The target is a DUF2087 domain-containing protein from the bacterium Dermabacter, and the sequence used here may be just one domain of it. The site is mostly helical, with a few neighboring loop residues.

Target sequence: MTATAHARNTDPHTSHEAAATVKVTRNRLALLTFIKTSMPRQFTDKQLVAAYTKAQGRPGVPEQAESGIRTRRKELADANLLHNIGTVRNGRRPEQLWEVAA

The binder is a nanobody of 118 residues, which started as: EVQLVESGGGLVQPGGSLRLSCAASDYSISFDIMGWYRQAPGKGREFVAAIDSGGNTLYADSVKGRFTISRDNSKNTVYLQMNSLRAEDTAVYYCAAESLDDPDKDYWGQGTQVTVSS

This is the structural model for those sequences.
Amino acid sequence: MTATAHARNTDPHTSHEAAATVKVTRNRLALLTFIKTSMPRQFTDKQLVAAYTKAQGRPGVPEQAESGIRTRRKELADANLLHNIGTVRNGRRPEQLWEVAA
Amino acid sequence: EVQLVESGGGLVQPGGSLRLSCAASDYSISFDIMGWYRQAPGKGREFVAAIDSGGNTLYADSVKGRFTISRDNSKNTVYLQMNSLRAEDTAVYYCAAESLDDPDKDYWGQGTQVTVSS
């Protein structure tokens, strides 16, 4: 039996763009879940990147480049799923401190 | 082969509501992520909302507070409750899903038209 998931057959460019969008959505959800389950309550991007990079390849933790992790974290913050709660000094530069929004 | 079938689109006045449904026709596949995307004329397809099997949700900023995604895992069905509809919500709405068995393969429906017009 053949069951077909159909894209709009008159717009082939949309199917390629849609596939890329779905992958970004998957990675954003995976990062949110990772933050909720595997990060301390408060964390910096440096801590998040380090922890995620160490864990990727596990089920539910798809590989993401460091720049992708930072971009997905920014997107989550822009969507008000993460809150900036101040800074922490870790060397010469302050780092932004994040937590999951209530 | 899996078929995603959207329903619930239509014509509605500004401020009105619609509920979209998307069901998989083949119960032998379990999707980890299901979601809704939309495409207005002359624009690229954009993310609207997504939900994973654990109930975690994401929303586009433009729909947050107005749209609610939910799913019935026992039926491989995802819903989009759309409230306080605006003219800019006019688009073809597509259901999409990913399976753990093949994470590089996306499944898409044919789309359902939503038109918000007075």

Residues are numbered sequentially along each chain, not by an antibody scheme. All structures and effects described here were computed, and none were measured in an experiment. A script chose the substitutions, making each in the best nanobody design so far. The starting design had no reliably modelled position on the target.

The first mutant changed asparagine 56 to aspartate in CDR2, where no contacts could yet be assigned. The predicted effect was negative. The binder still had no dependable placement, so the structure offered no explanation.

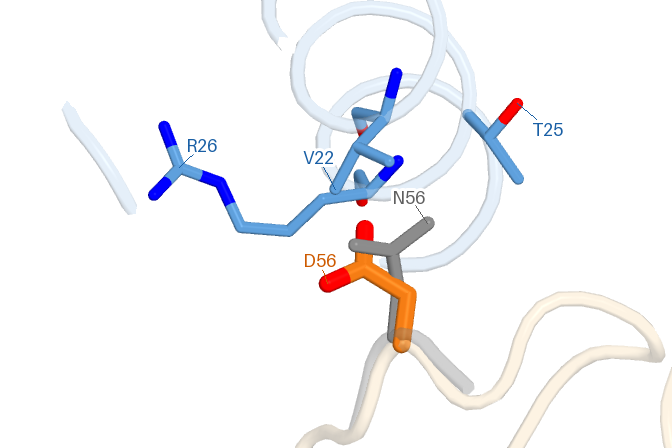
Asparagine 56 to aspartate near target Val22, Thr25 and Arg26, with the old binder overlaid on the new pose, the old side chain gray, the new one orange and target residues blue. Throughout, dashed lines are the polar contacts of just the one model drawn; the discussion ignores those that don't recur across predictions.

In CDR3, aspartate 106, also without known partners, was changed to methionine. This mutant underperformed in silico. Its position remained uncertain, leaving the cause unclear.

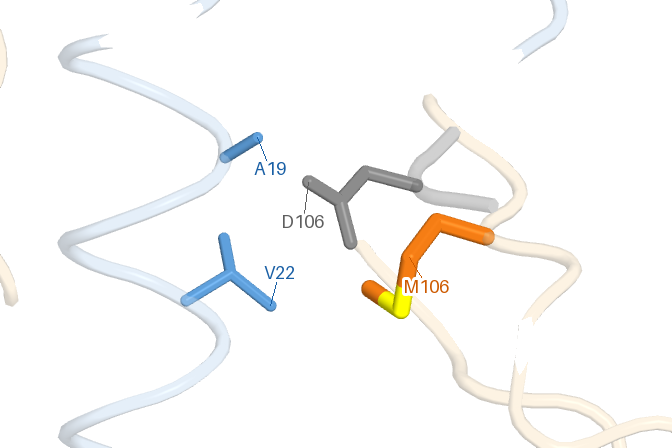
Aspartate 106 to methionine, with target Ala19 and Val22.

Next came isoleucine 33 to tyrosine in CDR1, again with no established contacts. Predicted affinity increased sharply, and this became the best design so far. The binder now had a well-defined pose, in which Tyr33 lay against the target's Thr25, Arg26 and Leu29 and hydrogen bonded to Thr25. A flat ring with a polar tip probably suits this mix of greasy and polar groups.

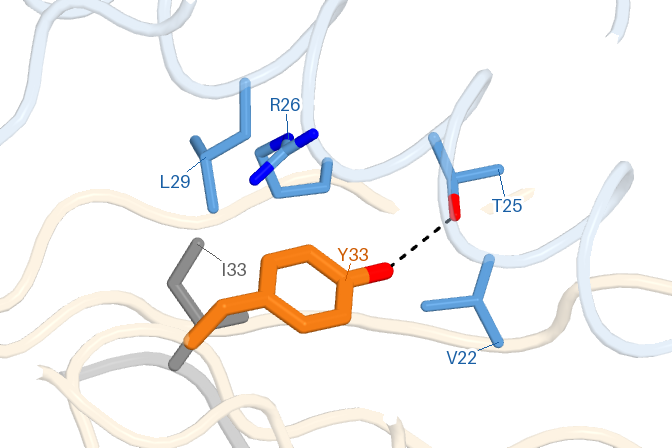
Isoleucine 33 to tyrosine, with target Val22, Thr25, Arg26 and Leu29.

Glutamate 98 in CDR3 rested against the target's Arg26 and formed a salt bridge with it. When it was changed to methionine, the modelled interaction got much weaker. The pose became unreliable, suggesting that this design depended on the charge pair to hold its place.

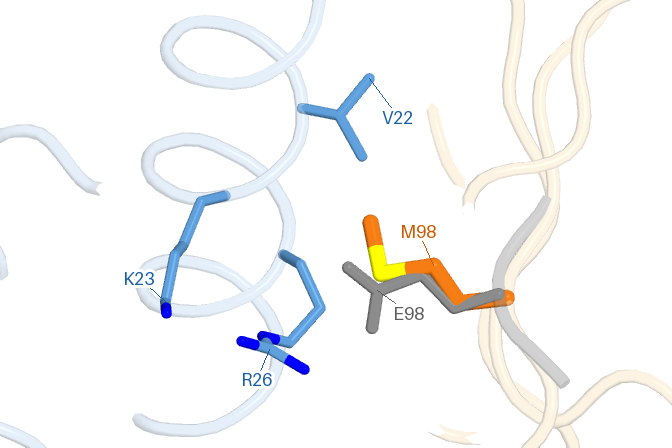
Glutamate 98 to methionine, overlaid on the earlier pose, with target Val22, Lys23 and Arg26.

Aspartate 106, which only grazed the target's Ala5, Ala19 and Val22, was then changed to valine. The mutant outperformed its parent in silico and was carried forward. The binder shifted, bringing both Val106 and Tyr33 against target Val22. A small hydrophobic group is likely a better neighbor for that valine than a carboxylate, which is costly to strip of water.

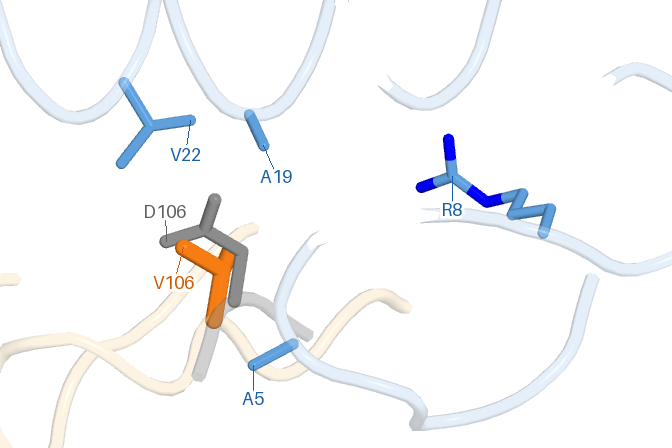
Aspartate 106 to valine, with target Ala5, Arg8, Ala19 and Val22.

The binder's tyrosine 33, now touching target Val22, Thr25, Arg26 and Leu29, was changed to aspartate. The predicted effect was strongly negative. No trustworthy pose remained, presumably because a short, charged side chain cannot cover the surface that the ring did.

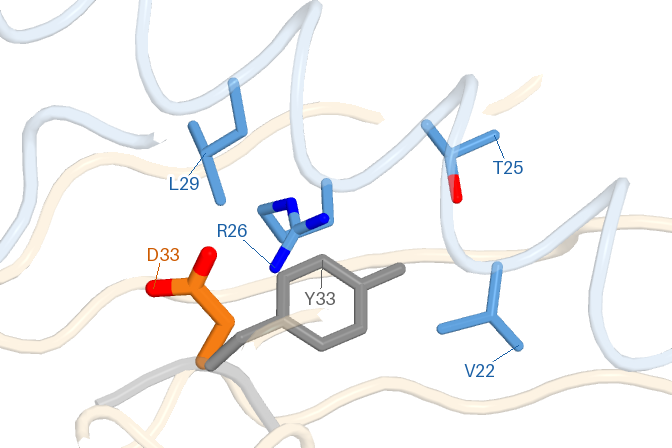
Tyrosine 33 to aspartate, overlaid on the earlier pose, with target Val22, Thr25, Arg26 and Leu29.

Next door, aspartate 32 brushed the target's Gly60 and was changed to glutamate. Predicted affinity was essentially unchanged, and the substitution was not kept. Glu32 found no lasting partner. The binder moved, its Tyr33 left target Val22, and its Tyr33 and Tyr37 lost their hydrogen bonds to target Thr25. The contacts do not explain why this cost so little.

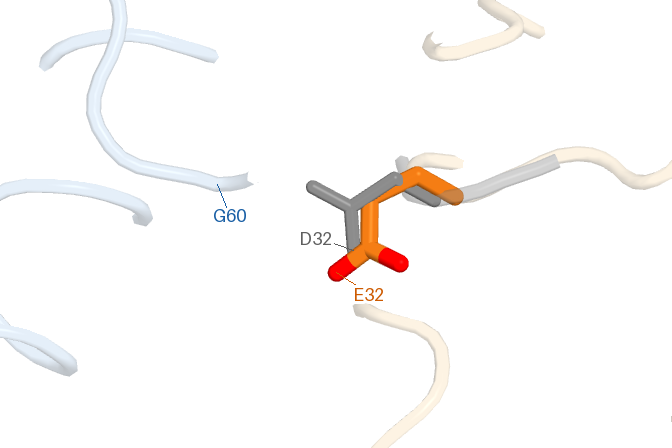
Aspartate 32 to glutamate, with target Gly60.

Leucine 58 in CDR2, which sat against the target's Arg28 and Leu29, was changed to alanine. The modelled interaction got weaker. The pose shifted and Ala58 only just reached Leu29, so the missing hydrophobic bulk was the likely cause.

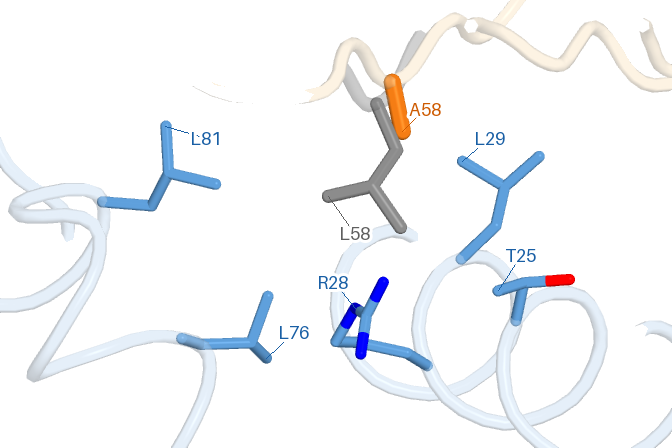
Leucine 58 to alanine, with target Arg28, Leu29 and nearby residues.

Another CDR2 mutant changed alanine 50, in faint contact with target Leu29, to methionine. It performed about as well as the best design so far in silico and did not replace it. Met50 reached the target's Thr25, Arg26 and Leu29. As the binder moved, its Tyr94 met target His13 and its Asp104 formed a salt bridge with target Lys23. However, Tyr33 lost its contact with target Val22 and its hydrogen bond to Thr25, and Asn56 lost its bond to target Thr33. Gains and losses seem to have cancelled.

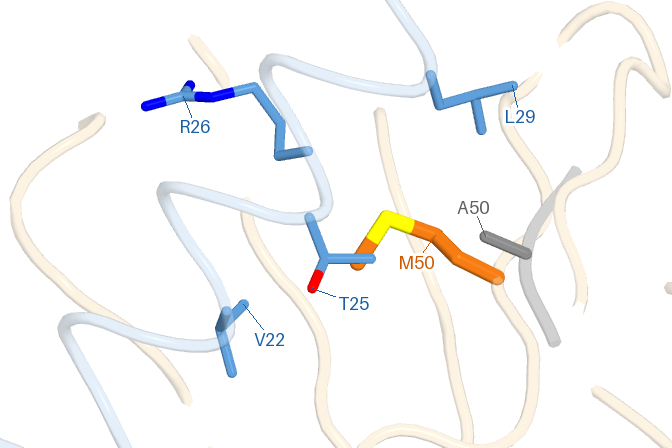
Alanine 50 to methionine, with target Val22, Thr25, Arg26 and Leu29.

Valine 106, nestled against target Val22, was changed to asparagine. Predicted affinity decreased. Asn106 hardly met Val22, and in the shifted pose the binder's Lys64 lost a hydrogen bond to the backbone of target Ala79. This fits a preference for a compact nonpolar residue, though methionine had not helped here in the starting design.

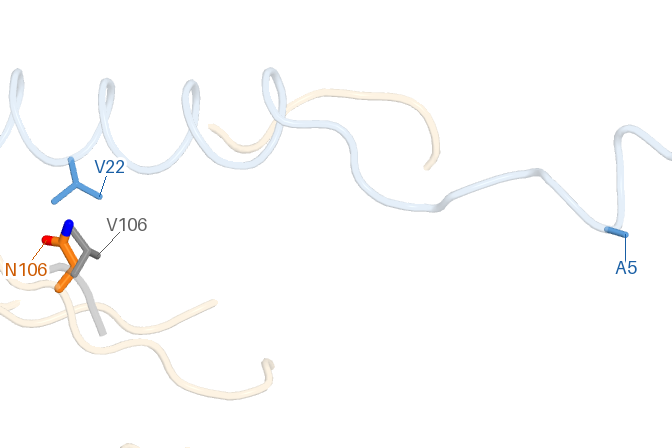
Valine 106 to asparagine, with target Ala5 and Val22.

Glutamate 98, by now touching target Val22 as well as pairing with Arg26, was changed to tryptophan. The mutant badly underperformed in silico. It could not be placed with confidence, perhaps because the rigid double ring removed the salt bridge without fitting the available space.

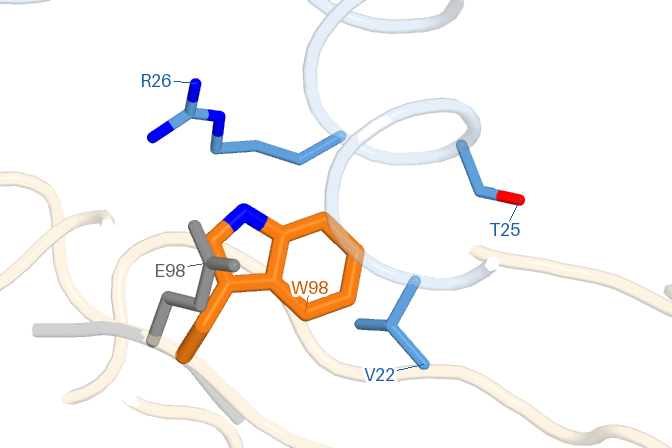
Glutamate 98 to tryptophan, with target Val22, Thr25 and Arg26.

The same glutamate 98, with the same partners, was changed to methionine again, now with Val106 present. The predicted effect was positive, making this the best design so far. The pose shifted, and Met98 lay along the target's Val22, Lys23 and Arg26. Target Lys23 also gained a contact with the binder's Val106 and a backbone hydrogen bond involving its Asp104.

Only position 106 differed from the earlier methionine mutant. Valine there may have seated CDR3 well enough to make the salt bridge dispensable, letting flexible methionine use the hydrocarbon stems of lysine and arginine.

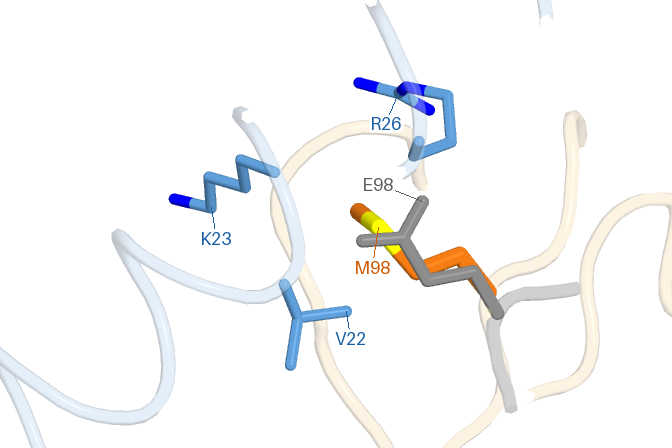
Glutamate 98 to methionine, with target Val22, Lys23 and Arg26.

Alanine 96 in CDR3 also touched target Val22, and was changed to tyrosine. Predicted affinity decreased steeply. Tyr96 kept that contact, the binder's Tyr37 gained hydrogen bonds to the target backbone at Thr21 and Val22, and its Leu100 reached target Arg26. But Tyr33 came away from target Thr25 and Met98 from target Lys23. The large ring probably pushed more valuable contacts apart.

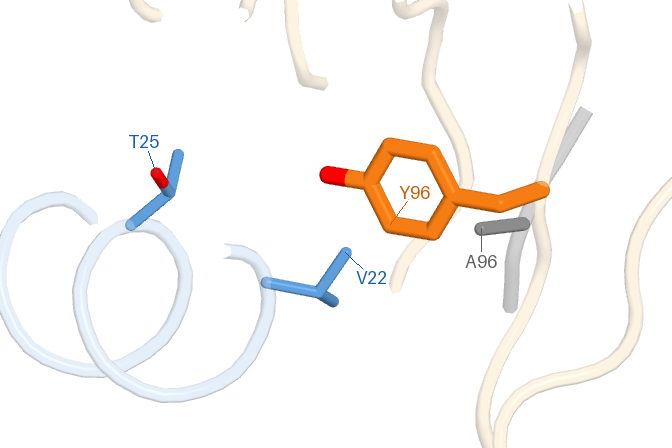
Alanine 96 to tyrosine, with target Val22 and Thr25.

Changing tyrosine 33 to phenylalanine removed the hydroxyl from the residue that hydrogen bonded to target Thr25. The modelled interaction got weaker. The ring still covered the target's Val22, Thr25, Arg26 and Leu29, but the bond was gone, as was the contact between binder Tyr37 and target Thr21. The hydroxyl appears useful, although earlier mutants had lost this bond with little effect.

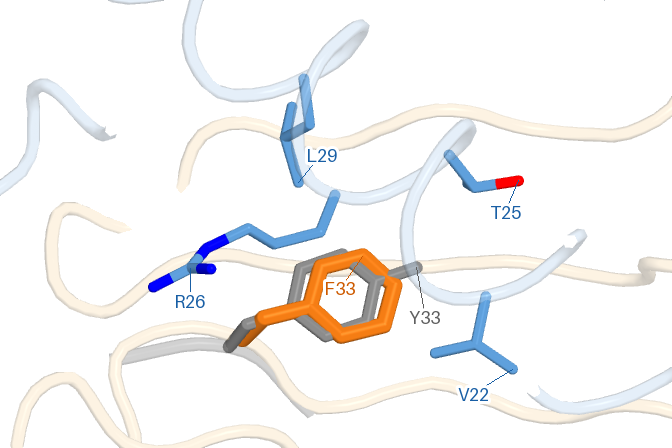
Tyrosine 33 to phenylalanine, with target Val22, Thr25, Arg26 and Leu29.

Tyrosine 33, with those same contacts, was also changed to tryptophan. The predicted effect was severely negative. The binder no longer had a clear position, suggesting that this spot suits a ring of tyrosine's size and shape, and not just any aromatic.

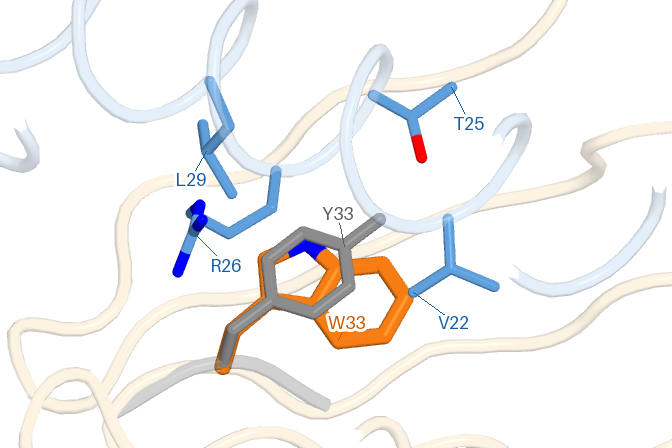
Tyrosine 33 to tryptophan, overlaid on the earlier pose, with target Val22, Thr25, Arg26 and Leu29.

Leucine 58, still against target Arg28 and Leu29, was changed to serine. This mutant underperformed by a wide margin in silico. The pose became uncertain, probably because serine is both too small and too polar for this patch.

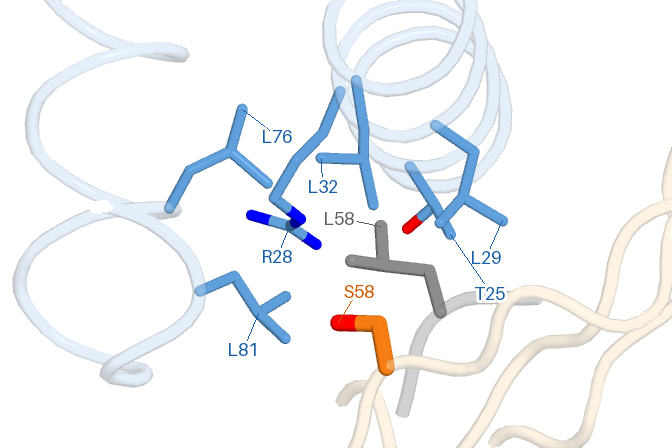
Leucine 58 to serine, with target Arg28, Leu29 and nearby residues.

Asparagine 56, now resting on target Thr33, was changed to aspartate once more. Predicted affinity decreased greatly. Asp56 made a hydrogen bond to Thr33 and a salt bridge with target Lys36, but the binder's Tyr33 lost its bond to target Thr25 and its Tyr37 left target Thr21. The new charge pair may not have repaid those losses, though that would not account for the decrease in the starting design.

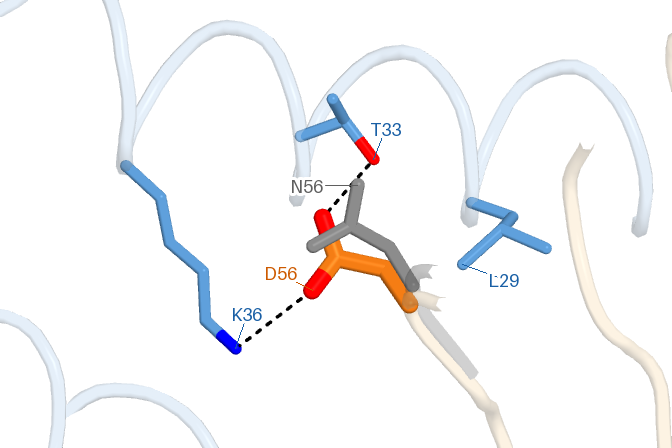
Asparagine 56 to aspartate, with target Leu29, Thr33 and Lys36.

Leucine 58, the partner of target Arg28 and Leu29, was changed to isoleucine. The modelled interaction got stronger, and the substitution was kept. Ile58 touched the same residues, so the contacts alone do not explain the gain. Its different branching may simply fit more snugly.

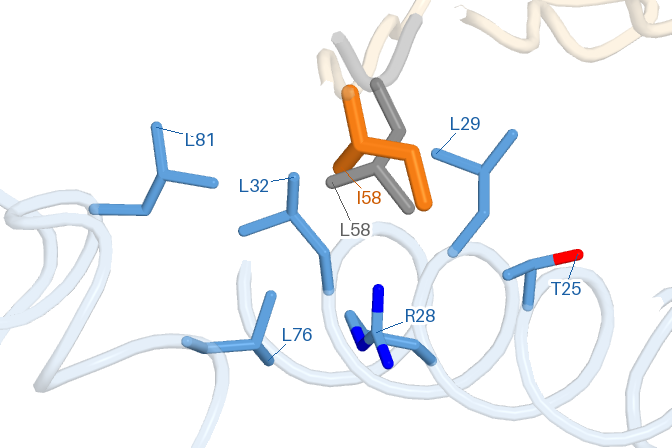
Leucine 58 to isoleucine, with target Arg28, Leu29 and nearby residues.

That mutant was the best overall, with a confidently modelled interface and far higher predicted affinity than the start. It combined isoleucine 33 to tyrosine, aspartate 106 to valine, glutamate 98 to methionine and leucine 58 to isoleucine.

Final sequence: EVQLVESGGGLVQPGGSLRLSCAASDYSISFDYMGWYRQAPGKGREFVAAIDSGGNTIYADSVKGRFTISRDNSKNTVYLQMNSLRAEDTAVYYCAAMSLDDPDKVYWGQGTQVTVSS

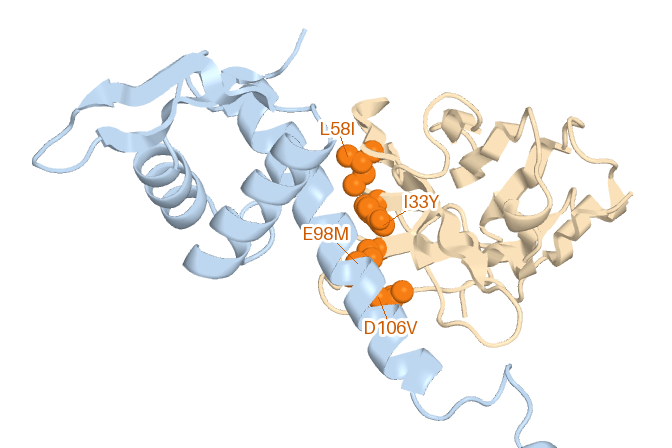
The final complex, with the target pale blue, the binder pale orange and the side chains that differ from the start as orange spheres.

For this target, the predictions favor a binder that covers the helical surface around Val22, Lys23, Thr25, Arg26, Arg28 and Leu29 with well-fitted, mostly nonpolar side chains. On the binder, that means tyrosine at 33, with its hydroxyl toward target Thr25, and a branched hydrophobic residue at 58, preferably isoleucine. Around target Val22, they favor a small alanine at 96, valine at 106 and, once that valine is present, methionine at 98.

Unchanged binder residues complete the modelled interface. Framework Tyr37, Arg45, Phe47 and Trp108 line the target helix from Ala18 to Thr25. Asp52 and neutral Asn56 hydrogen bond to target Thr33, with Asn56 also reaching Lys36, while Pro103 and Asp104 add backbone hydrogen bonds with target Arg26 and Lys23.

The predictions argue against tryptophan at binder positions 33 and 98, tyrosine at 96, small residues at 58, polar ones at 106, and aspartate at 33 or 56. Even beside the target's lysines and arginines, they tend to favor a close fit over an extra salt bridge.